# Nanobody design against a carboxypeptidase-like regulatory domain

The target is a carboxypeptidase-like regulatory domain-containing protein from Cytophagaceae.

Target sequence: MFAFIVPVAKRMLFRLLPLAFLLTVHNISAQPIYSITGKVTDAQTGEGIPFASIALKGKSVGTQSDFDGNYKLTVQTLADSLVTSSIGYITSRKPVSIVAQQTINIQLSASAQQLKEVIVRTRG

Starting nanobody, numbered sequentially along the chain: EVQLVESGGGLVQAGESLRLSCAASGSIFNIPYMGWYRQPPGKQREGVAAISNEDWTAYAESVKGRFAISKANAKNTVYLQMNSLRPEDTAVYYCKVRVLIIPYWGQGTQVTVSS

Structure prediction before any mutation:
């Protein structure tokens, strides 16, 4: 009569041990470093845009482009899109892949108002 | 109109320091960054250092750890502290300010580093 209880508990404990090991592996070893690199340029001139803001959508983490418009964003968590902005340009949104390293180049277009002001100043 | 007044260039010996200043005035608004570029003899103009309106900085690899950019927001002035100068740093240094998408450049100041 008492032999039924001991074998059942022992079998359940063996099954829970593998599940606990799998859950532990999922939670502890998932700290990847993701890298997004690329270049931010003016769509009309092709010149690099320094200090463009490059951030993952909905995250507080981001970086800025350098003198030549190059950037590197290193993060532990990705988002589905990359948001790039600079004063006077239309904000760009680019999709982000779930991979360890990727290159995303961004061409920013001047807003209609800023383009109108630039044309007036250069023709005057 | 935008006016840029540069100062601080000159002739120095290798290992010495210089500090450049650039004051921007006039129709200044929506400035995403201010910075310094240089043109070495017989070469194209290249970026040196820049600072954003949010105080983020960028440096050319060749000057990292030696040069420091800073600004005084109340004066619309950007500074370049150049330490441990080398003969390779010899160039005309230009201040740049972008107002919206329009770049403005200073007339340049000569920096000459002799060995």
């Amino acid at each position: 009569m008492f032999a039924f209880i001991v074998p059942v508990a022992k079998r359940m404990l063996f099954r829970l041990l593998p599940l606990a090991f799998l859950l532990t592996v999922h939670n502890i070893s998932a700290q990847p470093i993701y890298s997004i690199t690329g270049k931010v340029t003016d769509a009309q001139t092709g010149e690099g845009i320094p200090f463009a803001s490059i951030a993952l959508k909905g995250k507080s983490v981001g970086t800025q482009s350098d003198f030549d418009g190059n950037y590197k964003l290193t993060v532990q968590t990705l988002a589905d899109s990359l948001v790039t902005s600079s004063i006077g340009y239309i904000t760009s949104r680019k999709p982000v892949s779930i991979v360890a390293q990727q290159t995303i180049n961004i061409q920013l277009s001047a807003s209609a108002q800023q383009l109108k002001e630039v044309i007036v100043r250069t023709r005057g | 109109e935008v006016q840029l007044v540069e100062s601080g260039g000159g002739l120095v010996q290798a290992g010495e320091s210089l500090r450049l200043s650039c004051a921007a005035s006039g129709s200044i608004f929506n400035i995403p960054y201010m910075g310094w570029y240089r043109q070495p003899p017989g070469k194209q103009r290249e970026g040196v250092a820049a600072i954003s309106n949010e105080d983020w900085t960028a440096y050319a690899e060749s000057v990292k750890g030696r040069f420091a950019i800073s600004k005084a927001n109340a004066k619309n002035t950007v500074y370049l502290q150049m330490n441990s100068l080398r003969p390779e740093d010899t160039a005309v240094y230009y201040c740049k300010v972008r107002v919206l998408i329009i770049p403005y450049w200073g007339q340049g100041t000569q920096v000459t580093v002799s060995s």

All structures and binding outcomes here are predictions, with no affinity measurements behind them.

## 1. I51L/A58I/L100N

What follows from changing three nanobody residues: I51, which grazes target F51; A58, against target F51 and F67; and L100, against target Q114?

Predicted binding is about the same, so the starting design remains the parent. I58 also reaches target D66, and N100 hydrogen-bonds to target Q114 and E117. These added contacts bring no evident net gain.

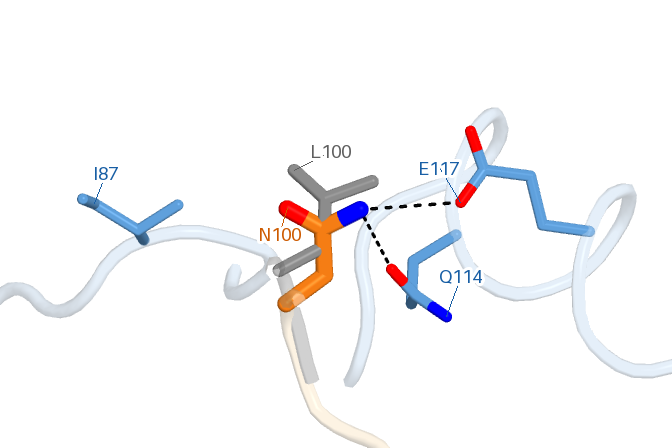
L100N near target I87, Q114 and E117, with the old side chain gray, the new orange and the target blue. Dashes in these pictures mark polar contacts in a single prediction; the text follows the consensus of the predictions, so the two can differ.

## 2. A58M

What if methionine replaces the small CDR2 alanine resting on target F51 and F67?

The design is predicted to bind far more tightly and becomes the parent. M58 adds target D66, and framework Y37 gains a hydrogen bond to the target's F67 backbone, although binder W56 leaves target Q64. The long, flexible side chain probably fills space beside the aromatic rings.

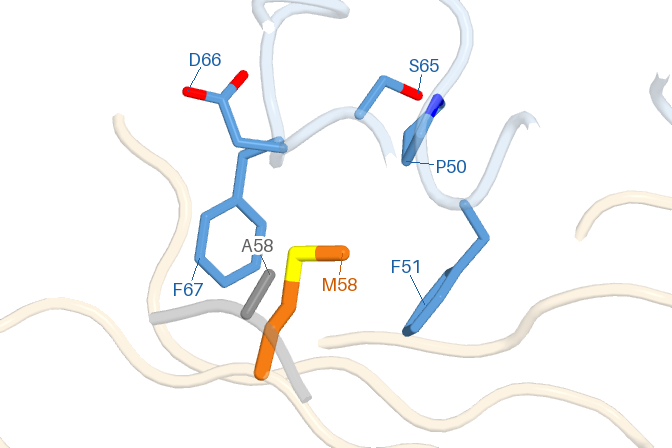
A58M beside target F51, D66 and F67.

## 3. Y59N/R98N/I101L

Binder Y59 skims target F67, R98 hydrogen-bonds to target S86 and the I87 backbone, and I101 lies against target G88 and Y89. What does replacing all three do?

By the model, the variant is far less likely to bind, and the parent stays. No reliable bound arrangement emerges, so contacts cannot identify the cause.

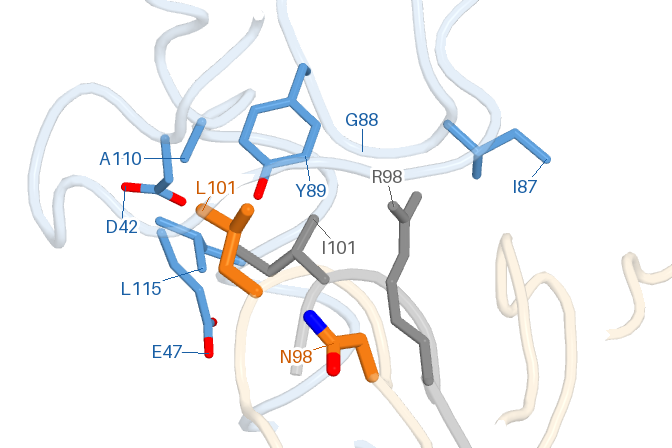
I101L and R98N near target I87, G88 and Y89.

## 4. M58I

How does isoleucine compare with the methionine touching target F51, D66 and F67?

It is expected to reduce affinity, so M58 stays. I58 touches the same three residues, but binder Y37 loses its hydrogen bond. A shorter, branched side chain may seat the nanobody less well.

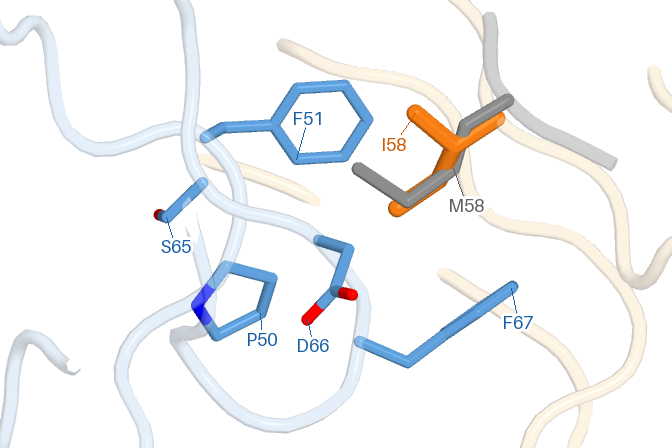
M58I beside target F51, D66 and F67.

## 5. M58V/I102H

What happens when valine takes M58's place by target F51, D66 and F67, and histidine replaces I102, which contacts target V118?

Binding is predicted to be weaker, and the parent is kept. V58 misses target D66, H102 finds no stable partner, and binder Y37's hydrogen bond disappears. Reduced nonpolar packing at either site could be responsible.

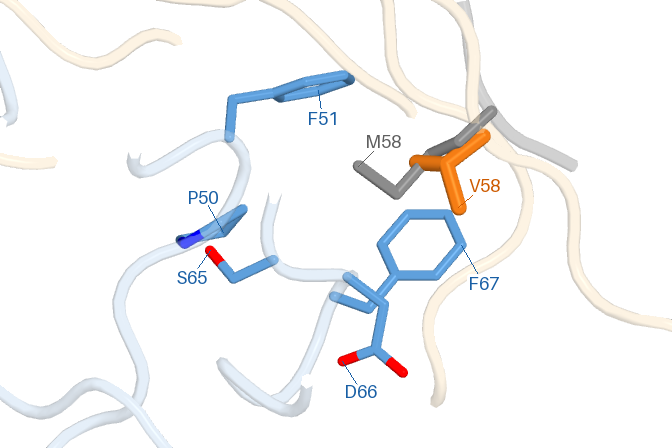
M58V near target F51, D66 and F67.

## 6. A50S/S52L/Y59R

Binder A50 and S52 both meet target F51, while A50 contacts and Y59 brushes target F67. How does this CDR2 combination fare?

It is predicted to bind worse and is dropped. S50 loses target F67, L52 stays on target F51, and R59 remains peripheral. Binder P32 and R98 lose contacts with target I87, suggesting that the nanobody shifts.

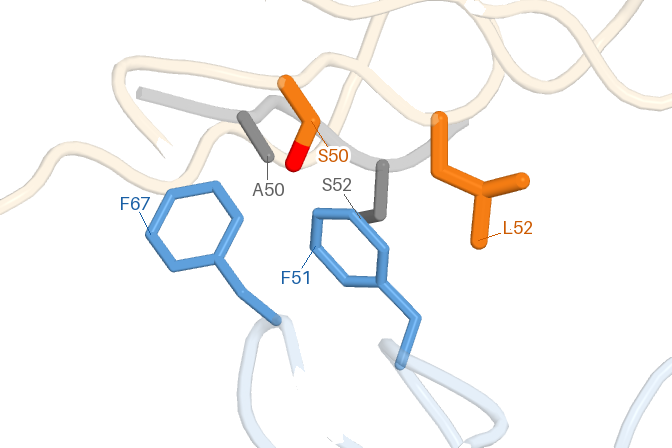
A50S and S52L beside target F51 and F67.

## 7. Y33R/I51V/Y59N

What comes of putting arginine in place of CDR1's Y33, against target P50 and F51, while changing the marginal binder contacts I51 and Y59?

The model makes binding less likely, so the parent stands. R33 trades ring packing for a hydrogen bond to target S86. Binder R98 gains a salt bridge with target E47 but loses the I87 backbone. The new polar contacts apparently fail to compensate.

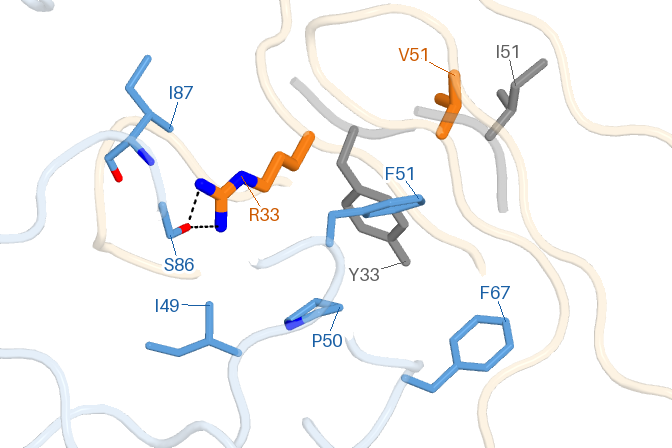
Y33R and I51V near target P50, F51 and S86.

## 8. Y33F/I101V

What is the effect of trimming a hydroxyl from Y33, on target P50 and F51, and a carbon from I101, on target G88 and Y89?

The pair is expected to enhance affinity and is carried forward. Both positions retain their partners, and V101 adds target A110. Smaller nonpolar groups may fit more snugly, though neither change is tested alone.

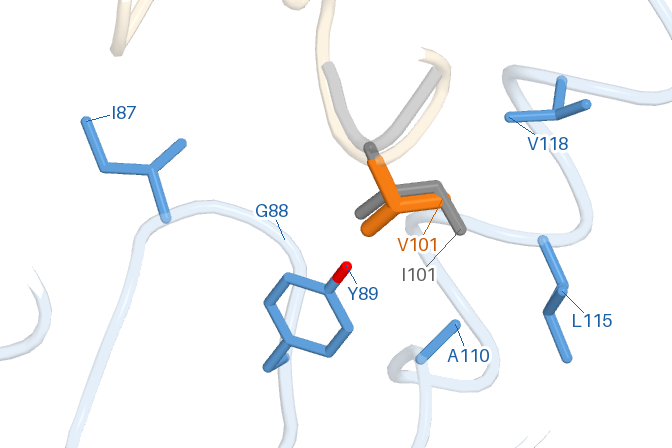
I101V near target G88, Y89 and A110.

## 9. F33D/W56N/T57I

Binder F33 covers target P50 and F51, W56 now only grazes target F51 and Q64, and T57 skims target F51. What does changing them do?

Predicted affinity hardly moves, and the parent is retained. D33 loses target P50, while N56 settles against target F51. Binder R98 loses its bond to the target's I87 backbone, and I102 leaves target V118. Gains and losses may cancel.

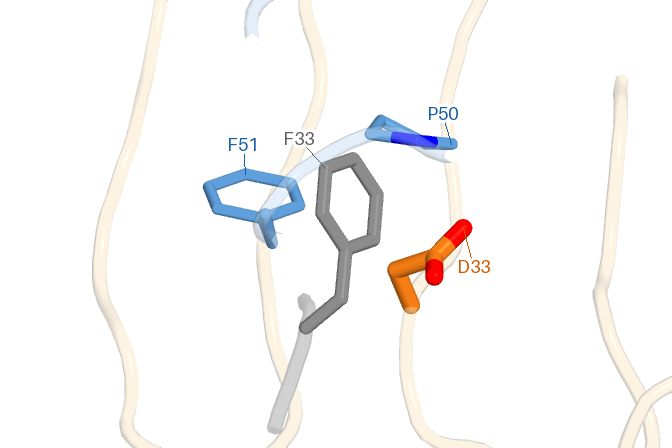
F33D beside target P50 and F51.

## 10. S52T

What does an extra methyl group do to the serine against target F51?

The variant is predicted to bind more weakly, so S52 stays. T52 keeps that contact, but binder I102 loses target V118. Added bulk may tilt the nanobody, though the contacts do not establish this.

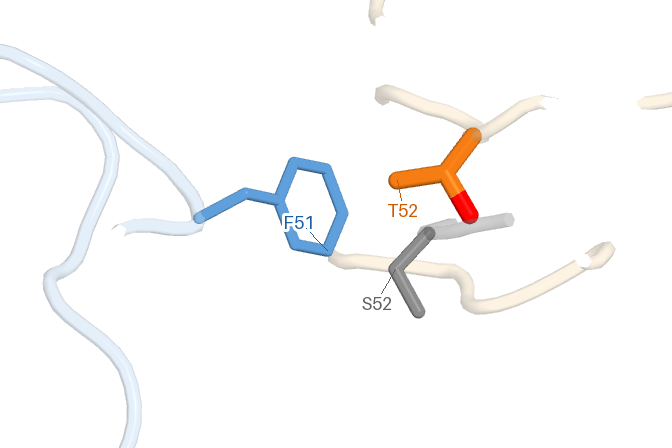
S52T beside target F51.

## 11. F33E/R98Q/I102V

What results from replacing F33, on target P50 and F51, together with R98, bonded to target S86 and I87, and I102, on target V118?

This set is expected to reduce affinity greatly and is discarded. E33 retains only target F51, and neither Q98 nor V102 holds a lasting contact. Both CDR3 replacements may be too short to reach.

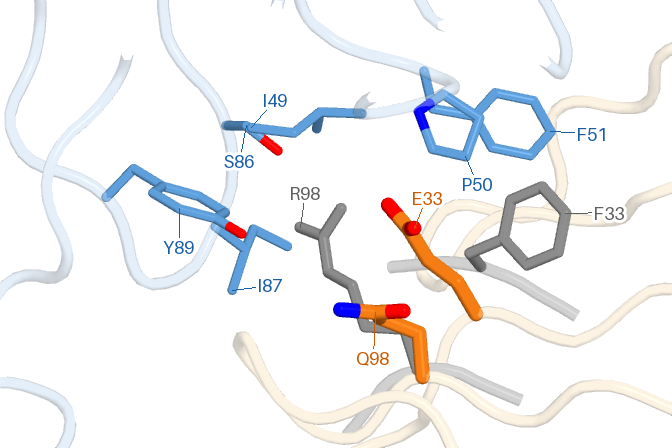
F33E and R98Q near target P50, F51, S86 and I87.

## 12. F33Y/I51G/R98F

How does the design respond to tyrosine at F33, by target P50 and F51, glycine at the lightly contacting I51, and phenylalanine at hydrogen-bonding R98?

It is predicted to bind much worse, leaving the parent in place. Y33 hydrogen-bonds to target S86, and F98 rests on target P50. Phenylalanine cannot supply arginine's hydrogen bonds, a plausible cost, and glycine may loosen CDR2.

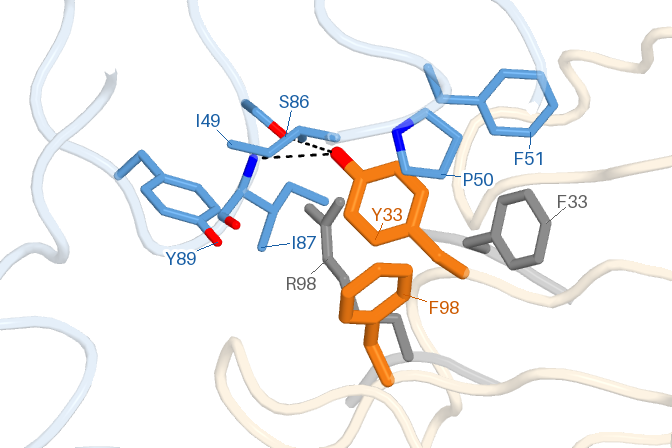
F33Y and R98F near target P50, F51, S86 and I87.

## 13. R98N

What does asparagine alone do in place of the arginine bonded to target S86 and the I87 backbone?

Binding becomes far less likely, by the model, so R98 stays. N98 makes no persistent target contact. This step isolates the position: polarity alone seems insufficient without arginine's reach and multiple hydrogen-bond donors.

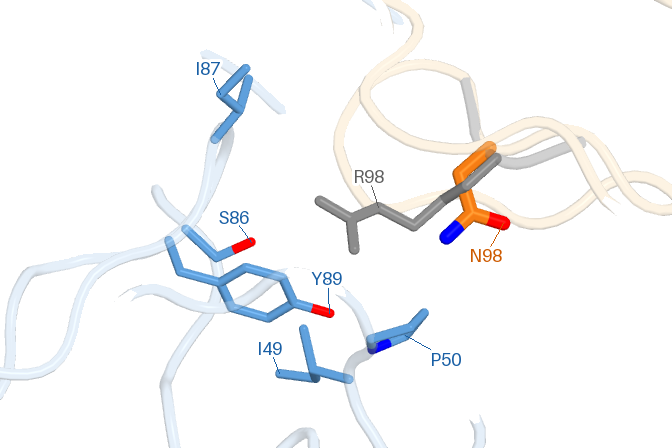
R98N near target S86 and I87.

## 14. F29E/P32V/W56N

Binder F29 contacts target R121, P32 meets target I87, and W56 brushes target F51 and Q64. What happens when all three change?

The design is predicted to bind better and becomes the parent. E29 has no steady partner, V32 keeps target I87, and N56 fits against target F51 and Q64. Binder I102 picks up target R121. Closer packing may help, but no single change can take the credit.

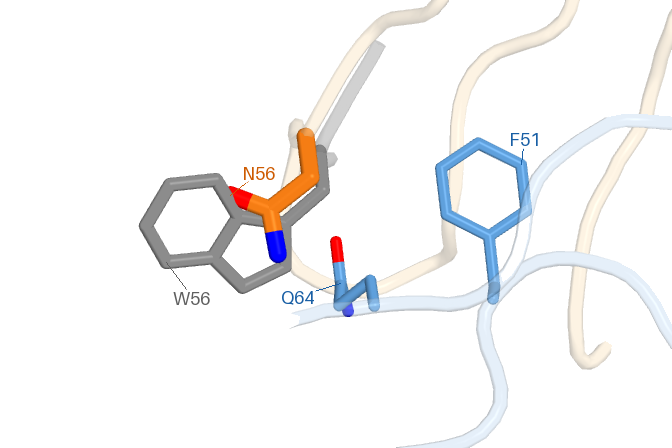
W56N beside target F51 and Q64.

## 15. V101T

How does similarly shaped but polar threonine compare with the valine on target G88, Y89 and A110?

Predicted binding is essentially unchanged, and V101 is kept. T101 gives up target A110 and hydrogen-bonds to target Q114, apparently an even exchange.

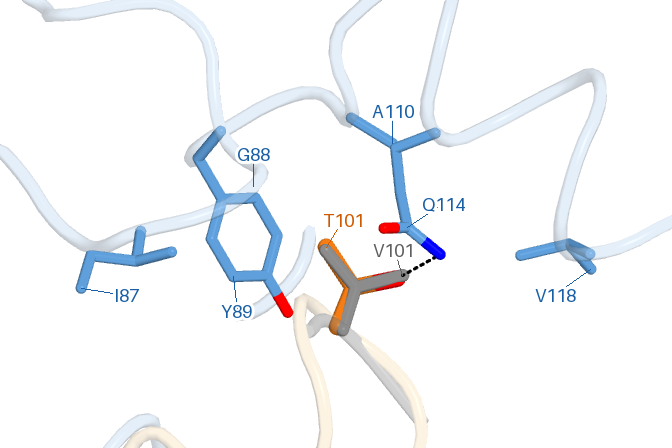
V101T near target G88, Y89, A110 and Q114.

## 16. N53G/M58I/L100I

What follows from changing N53, which skims target I87; M58, on target F51, D66 and F67; and L100, on target Q114?

Weaker binding is predicted, and the parent stays. G53 loses contact, I58 keeps its partners, and I100 merely grazes target I87 and G88. M58I is unfavorable alone in step 4 and may contribute here too.

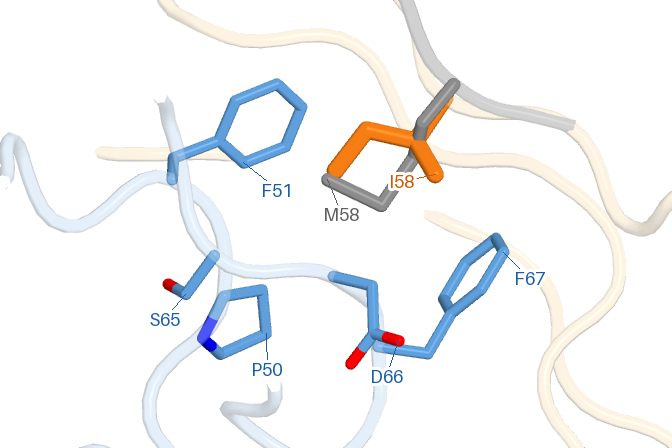
M58I beside target F51, D66 and F67.

## The resulting design

The best design comes from step 14 and carries F29E/P32V/Y33F/W56N/A58M/I101V. It is predicted to bind far better than the start, with a confidently modelled interface.

Final sequence: EVQLVESGGGLVQAGESLRLSCAASGSIENIVFMGWYRQPPGKQREGVAAISNEDNTMYAESVKGRFAISKANAKNTVYLQMNSLRPEDTAVYYCKVRVLVIPYWGQGTQVTVSS

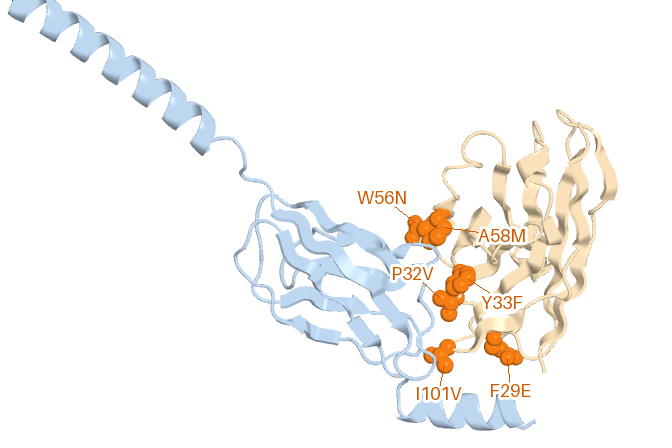
The final complex, with the target pale blue, the nanobody pale orange and side chains differing from the start as orange spheres.

## What this target wants

The predictions most clearly favor arginine at binder position 98, reaching target S86 and the I87 backbone, and methionine at 58, against target F51, D66 and F67. Every variant lacking R98 is predicted to bind far worse, and M58 outperforms alanine and isoleucine in direct comparisons.

Around target F51, the favored design uses small A50 and S52, compact N56, and F33, which also covers target P50. An aromatic ring at 33 may be dispensable, since one aspartate-containing combination holds level. Binder Y37 adds packing on target F67.

Elsewhere the predictions favor mainly nonpolar side chains: V32 on target I87, valine (or polar threonine) at 101 by target G88 and Y89, and L100 and I102 against the target helix at Q114, V118 and R121. They argue against replacing R98, shortening M58, enlarging S52, or assuming that an extra hydrogen bond improves a design.